Engineer: The target is a copper A binding domain protein of cytochrome oxidase subunit II, from Bacillales, with this sequence: MKWIFSYPEENIETVNYLNIPKDQPVLFKITSADTMASLWIPQLGGEKYAMAGMEMEQYLQADEVGTYQGRNANFTGEGFAQQKFKVNAMTQSDYDKWVNKTKKEAPKLTKKTYDYLMLPDAADVQTFSSTHLSFAKHGEDSEYALQARKRLGYQSVSPHSKTDPFENVKNYKKKLDNE

The starting design is a 65-residue minibinder: MSGVYVYLITRLSLEELAAEIRRAEARLRAMLRSGDGDRPEIESVQKMIAALRREQREKERAAAQ

Modelled complex:
Amino acid sequence: MKWIFSYPEENIETVNYLNIPKDQPVLFKITSADTMASLWIPQLGGEKYAMAGMEMEQYLQADEVGTYQGRNANFTGEGFAQQKFKVNAMTQSDYDKWVNKTKKEAPKLTKKTYDYLMLPDAADVQTFSSTHLSFAKHGEDSEYALQARKRLGYQSVSPHSKTDPFENVKNYKKKLDNE
Amino acid sequence: MSGVYVYLITRLSLEELAAEIRRAEARLRAMLRSGDGDRPEIESVQKMIAALRREQREKERAAAQ
């Protein structure tokens, strides 16, 4: 499992880590309506909201600088395989420095790279100096993911199937070697 | 895969702040209409609205200069 964080105002996208400034509420909008994903950062003490099932917004605030662990709040006992991610809470000044450094040094997110990120596999920590909003239509990100998987040759198979869902994914071995 | 948009309230436009305030106020009204709601959830929504309105006022002051 992987987490993709999109910062539309900063025009930054990260994979498997989250940077936030302390001392203000941060609004999280979960883009997949077909997953029961909710952010949980236990050490911050903030509340999460899976709002009335229909709204996928959460507000969290960090009051201290620190590195914390994030995960899916809907975990019930199968978290052995659950992807965890670092949450770095920092001063506003350090957050702004991170944004500026990212804009100077990180690669742009391409549609090709984003399509591969839609695969239901693990991913390393990654940082991009743009978001998918430059090439992906607004709307339901779940639909984009399904279409990206089809374009790449991913096979959505039942758990009872012996078929490797990745066996026909274009350039999948090359993608893994470049990570 | 879990996709998440991340917004600092200080970066929201006045239009975006107004929309978020409307959504939060509608949620608060629905919770209060149900009679007694979950107390900590009501307080959290009230704090959110206060933070959003504080930022809205800051941006309005900056725009008036």

How does it sit?

Analyst: Every structure and binding effect here is a computed estimate, presumably reasonable but never measured. The binder's opening strand pairs with target strands on both sides, around I4 and S6 and around L27 to T31. Binder V4 and V6 rest against target F5 and F28, and two binder helices lie over target L27, E57 and Y59.

Engineer: What does G3→T do, near the start of that strand?

Analyst: It is predicted to be deleterious. The glycine hydrogen bonds through its backbone to target T31. With threonine the binder shifts, those bonds disappear, and the residue only grazes its neighbors. This design apparently cannot fit the branched side chain without moving.

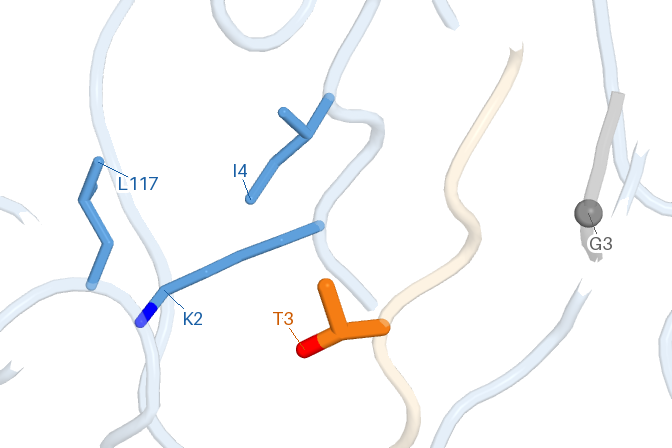
G3→T near target K2, I4 and L117, with the old binder laid onto the new pose, the old side chain gray, the new orange and target residues blue. Here and below, any dashes link polar atoms that lie close in one sampled model; some don't hold up in repeat predictions, and the text doesn't count them.

Engineer: And Y5→T + L8→Y + S44→T?

Analyst: Together they are expected to reduce affinity sharply. Binder Y5 hydrogen bonds to target H132 and D141, L8 nestles against target P21, V26 and Y95, and S44, on the second helix, has no stable partner. The variant has no reliable placement, so the cause is unclear.

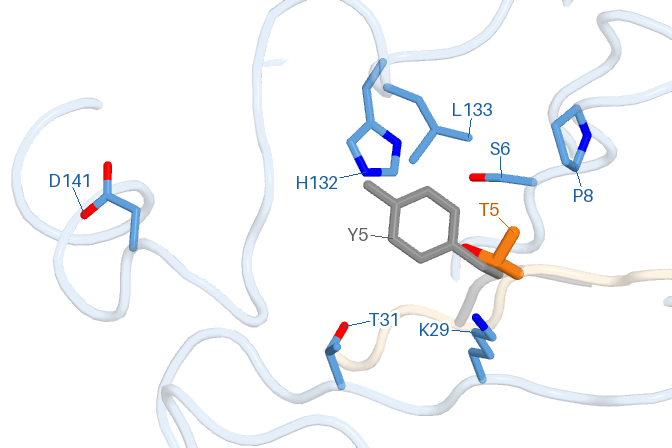
Y5→T with target K29, H132, L133 and D141.

Engineer: What about Y5→E + S44→N + M48→Q?

Analyst: This set is predicted to be beneficial and becomes the current lead. Binder E5 gives up the tyrosine's side-chain hydrogen bonds but keeps the backbone pairing with target K29, and touches target T31 and L133. Binder N44 now hydrogen bonds to the backbone of target Y59. Binder Q48 retains methionine's contact with that ring, while reaching target L27 and bonding to target E57. The amides may anchor the helix, though no mutation can be credited separately.

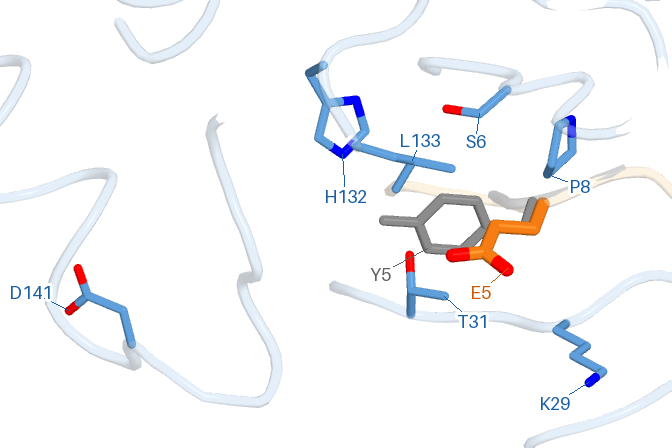
Y5→E with target K29, T31, H132 and L133.

Engineer: On that lead, how does L8→R fare at the strand's end?

Analyst: A large drop in affinity is expected. Arginine keeps leucine's contacts with target P21 and Y95 and adds a salt bridge to target E10, but neighboring binder I9 loses its backbone pairing with target P25. The long side chain may gain its charge partner at the expense of strand alignment.

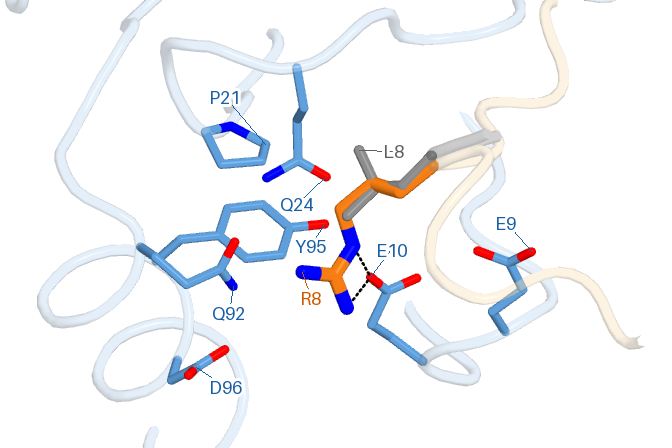
L8→R with target E9, E10, P21 and Y95.

Engineer: And L8→M?

Analyst: It is predicted to be strongly deleterious. Leucine's place against target P21 and Y95 gives way to no dependable binding arrangement at all. Methionine is also hydrophobic, so that property alone seems insufficient here.

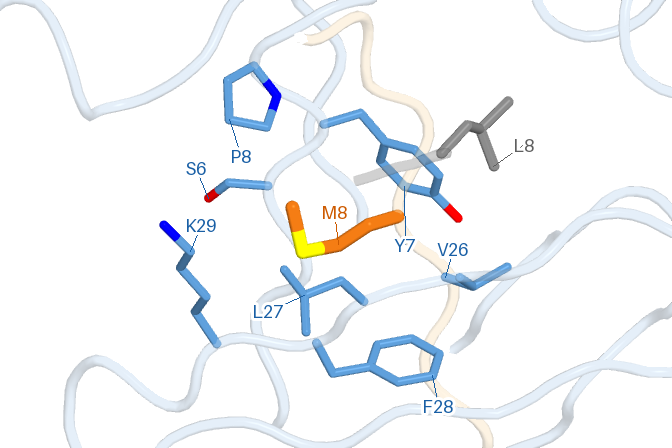
L8→M near target Y7, P8, V26 and F28, with the variant laid onto the earlier design's pose.

Engineer: What happens with L8→N + E41→G + Q48→H?

Analyst: Predicted affinity falls steeply. Binder N8 trades leucine's packing for a hydrogen bond to target Q24. On the second helix, G41 loses contact with target E55, and H48 still touches target L27 and Y59 but drops the bond to target E57. Binder I9 and N44 also lose hydrogen bonds. Glycine can destabilize a helix, but this variant cannot separate the causes.

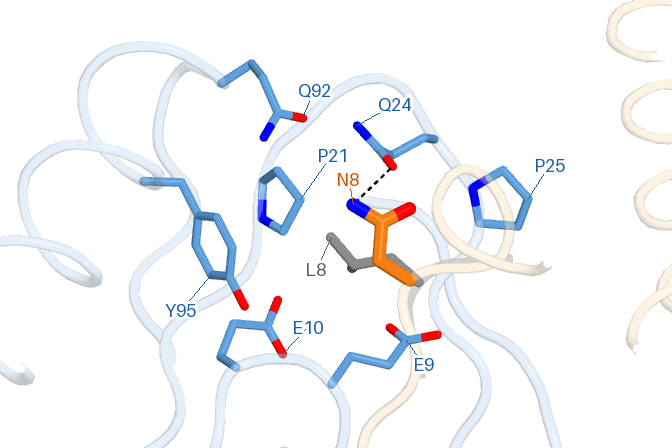
L8→N with target E9, P21, Q24 and Y95.

Engineer: How about E5→R + E20→I?

Analyst: The pair is expected to reduce affinity greatly. Binder R5 forms a salt bridge with target E55, while binder R27 loses its own to that residue. On the first helix, isoleucine touches target Y59 but forfeits E20's salt bridge with target K29. Replacing both acids near that lysine plausibly spoils the charge balance.

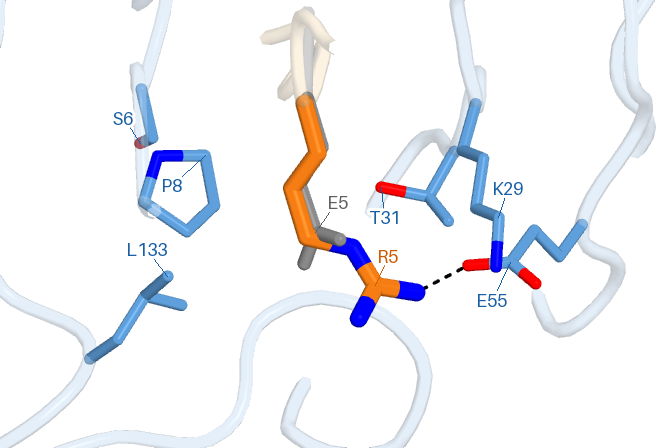
E5→R with target K29, E55 and L133.

Engineer: And I9→W + R23→Y + M31→N?

Analyst: These are predicted to be highly deleterious, with no trustworthy pose. In the lead, binder I9 sits against target P25, L27 and Y59, R23 pairs with target E57, and M31 has no persistent contact. Tryptophan may crowd its site, and tyrosine cannot form a salt bridge, but neither explanation is isolated.

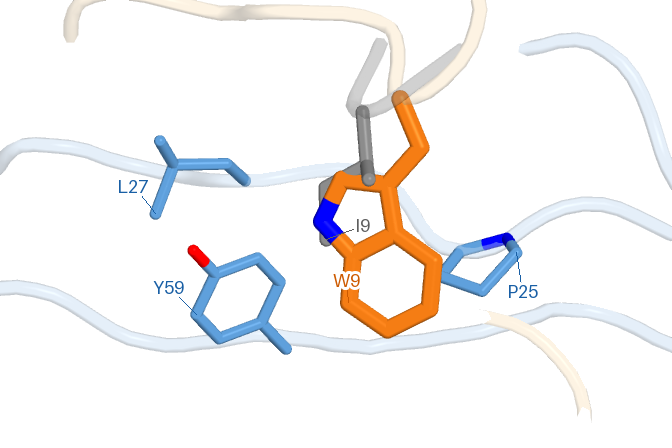
I9→W with target P25, L27 and Y59.

Engineer: What does M1→F + E20→I + E41→D give?

Analyst: A large expected loss of affinity. Binder F1 keeps methionine's contacts with target I4 and M118 and reaches target H138, but loses the backbone bonds to target D34. Binder I20 again lacks the bridge to target K29, and the shorter D41 leaves target E55. Binder N44 and Q48 lose their hydrogen bonds too, and the added packing apparently cannot compensate.

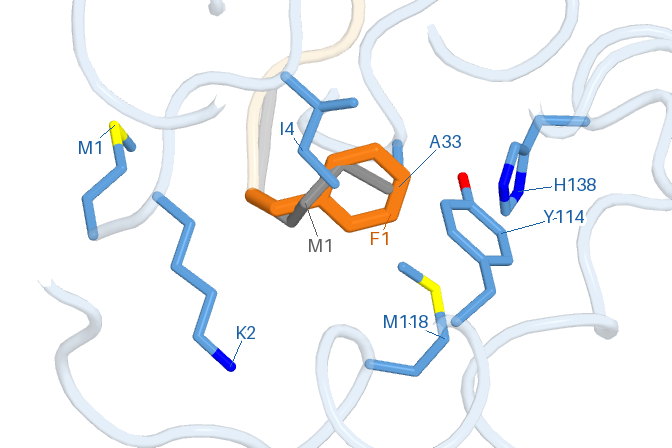
M1→F with target K2, I4, M118 and H138.

Engineer: What about E5→Y + I9→Y + R11→N?

Analyst: The combination is predicted to be markedly deleterious. Binder Y5 regains its bond to target H132, and Y9 keeps isoleucine's partners. In the loop, N11 swaps a salt bridge with target E10 for a hydrogen bond. Binder G3 also loses its pairing with target S32, and R27 its hold on target E55 and E57, suggesting costs beyond the mutated sites.

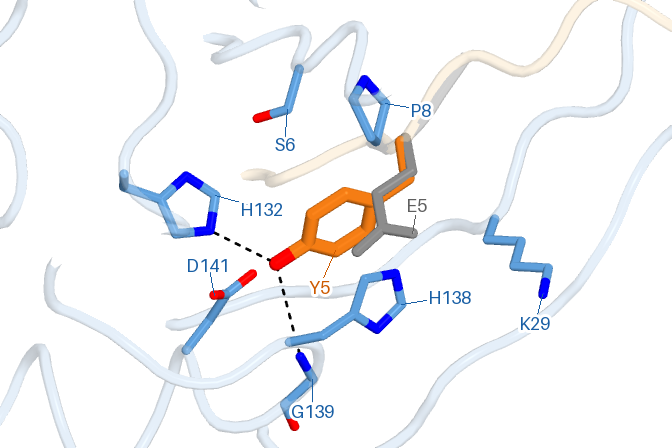
E5→Y with target S6, K29, H132 and H138.

Engineer: And E5→Q + M31→F?

Analyst: This is predicted to be neutral, so the lead stays. Glutamine preserves glutamate's contacts with target K29, T31 and L133 and adds target P8. Binder position 31 has no regular partner either way. A negative charge at position 5 therefore seems dispensable.

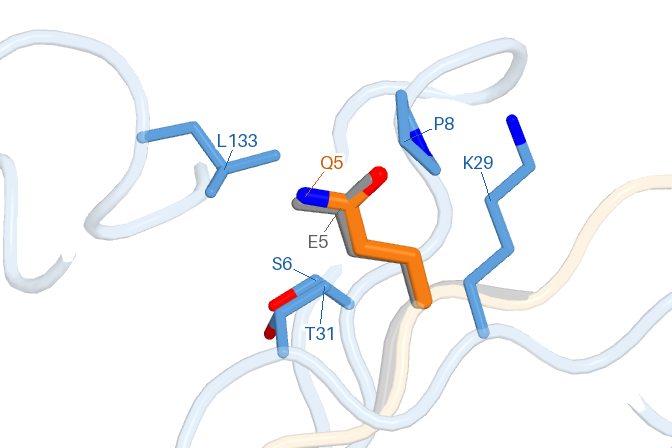
E5→Q with target P8, K29, T31 and L133.

Engineer: What does L8→N do alone?

Analyst: It is expected to enhance affinity, and it becomes the current lead. Asparagine gives up packing against target P21 and Y95, keeps the backbone bond to target E9, and hydrogen bonds to target Q24. Binder T10 exchanges its own bond to target Q24 for contact with target P25. A short polar side chain seems to suit this edge better than the longer ones tried. The earlier loss with L8→N thus points to E41→G, Q48→H or the combination.

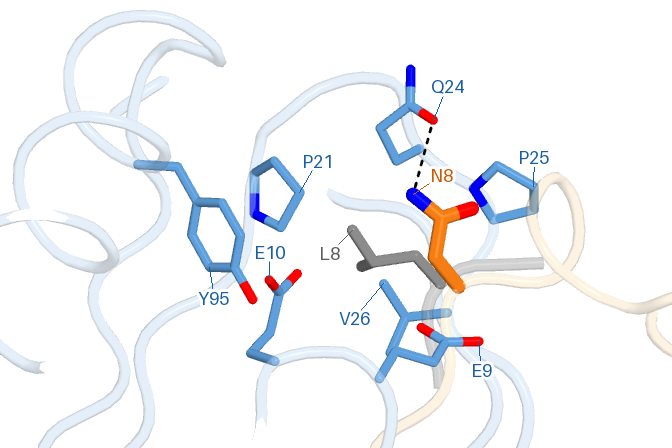
L8→N with target E9, P21, Q24 and P25.

Engineer: From there, what about S2→A + R11→D?

Analyst: Affinity is expected to drop substantially. Binder A2 keeps serine's backbone pairing with target K2 and I4. Binder D11, however, puts an acid beside target E9 and E10, where arginine made a salt bridge, and binder N8 loses its hydrogen bonds. Repulsion is the likelier cause, although the mutations come together.

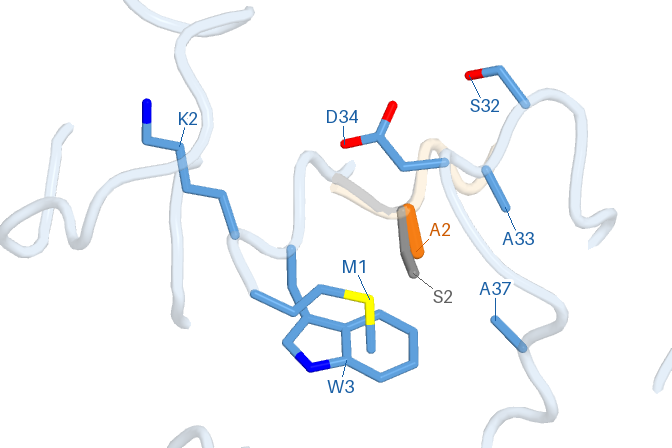
S2→A with target K2, W3 and A37.

Engineer: And E5→D?

Analyst: It is predicted to be deleterious. Aspartate keeps the charge and the backbone pairing with target K29, but no longer reaches target T31 or L133. Given the neutral glutamine variant, reach seems to matter more than negative charge.

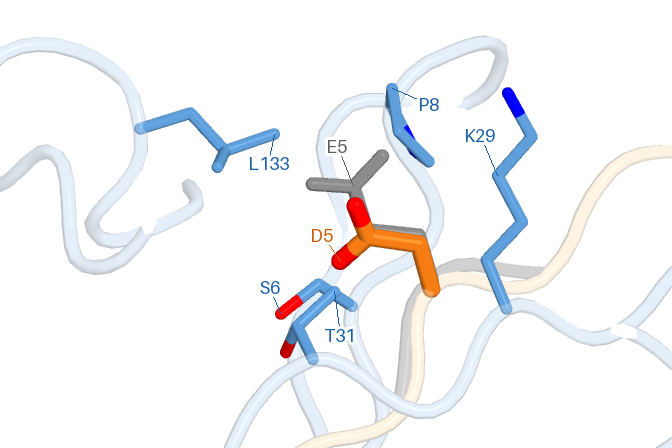
E5→D with target K29, T31 and L133.

Engineer: How does G3→T + R23→K fare?

Analyst: The pair is predicted to be beneficial and is carried forward. Binder T3 loses glycine's pairing with target S32 but keeps the backbone bonds to target T31, adds side-chain bonds to it, and packs against target I4 and H138. Binder K23 retains arginine's salt bridge with target E57 and also engages target E55. Since G3→T alone is unfavorable in the starting design, its effect may depend on the surrounding sequence, or the lysine may supply the gain.

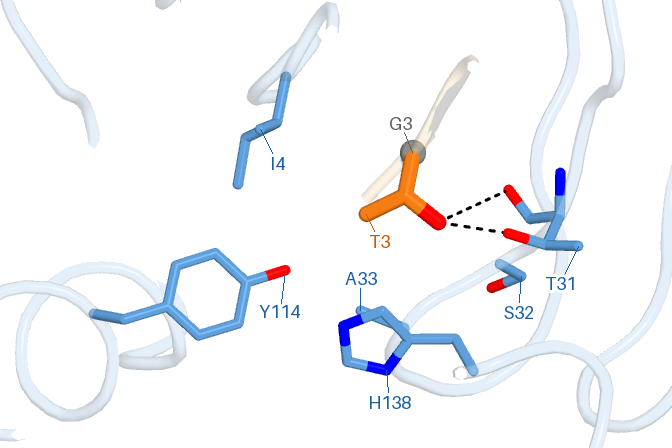
G3→T with target I4, T31, S32 and H138.

Engineer: Which design is best overall?

Analyst: That one, which carries G3→T + Y5→E + L8→N + R23→K + S44→N + M48→Q. It has a confidently modelled interface and is expected to bind far better than the start: MSTVEVYNITRLSLEELAAEIRKAEARLRAMLRSGDGDRPEIENVQKQIAALRREQREKERAAAQ

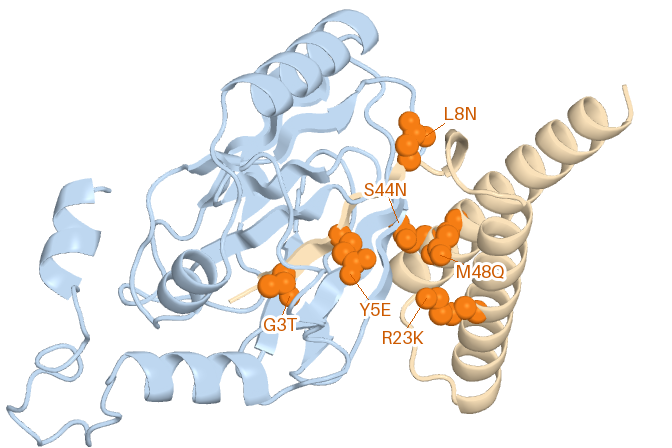
The final complex, with the target pale blue, the binder pale orange and side chains that differ from the start as orange spheres.

Engineer: So what does this target want from a binder?

Analyst: The predictions favor a strand paired along its backbone from binder S2 through I9, with V4 and V6 against target F5 and F28, and I9 against target P25, L27 and Y59. Position 5 suits glutamate or glutamine, long enough to reach target L133, and position 8 suits asparagine, bonded to target Q24. Threonine fits position 3 where the pairing with target T31 survives.

Around the strand, the favored designs match charges: binder R11 with target E10, binder E20 with target K29, and binder K23 with target E55 and E57. The amides of binder N44 and Q48 hold target Y59 and E57. These preferences rest on combined mutations, so they are less certain individually.

The predictions disfavor arginine or methionine at binder position 8 and aspartate at position 5. More tentatively, they argue against aromatics at position 9, an acid at 11, isoleucine at 20, and new side-chain contacts that cost backbone pairing along the strand.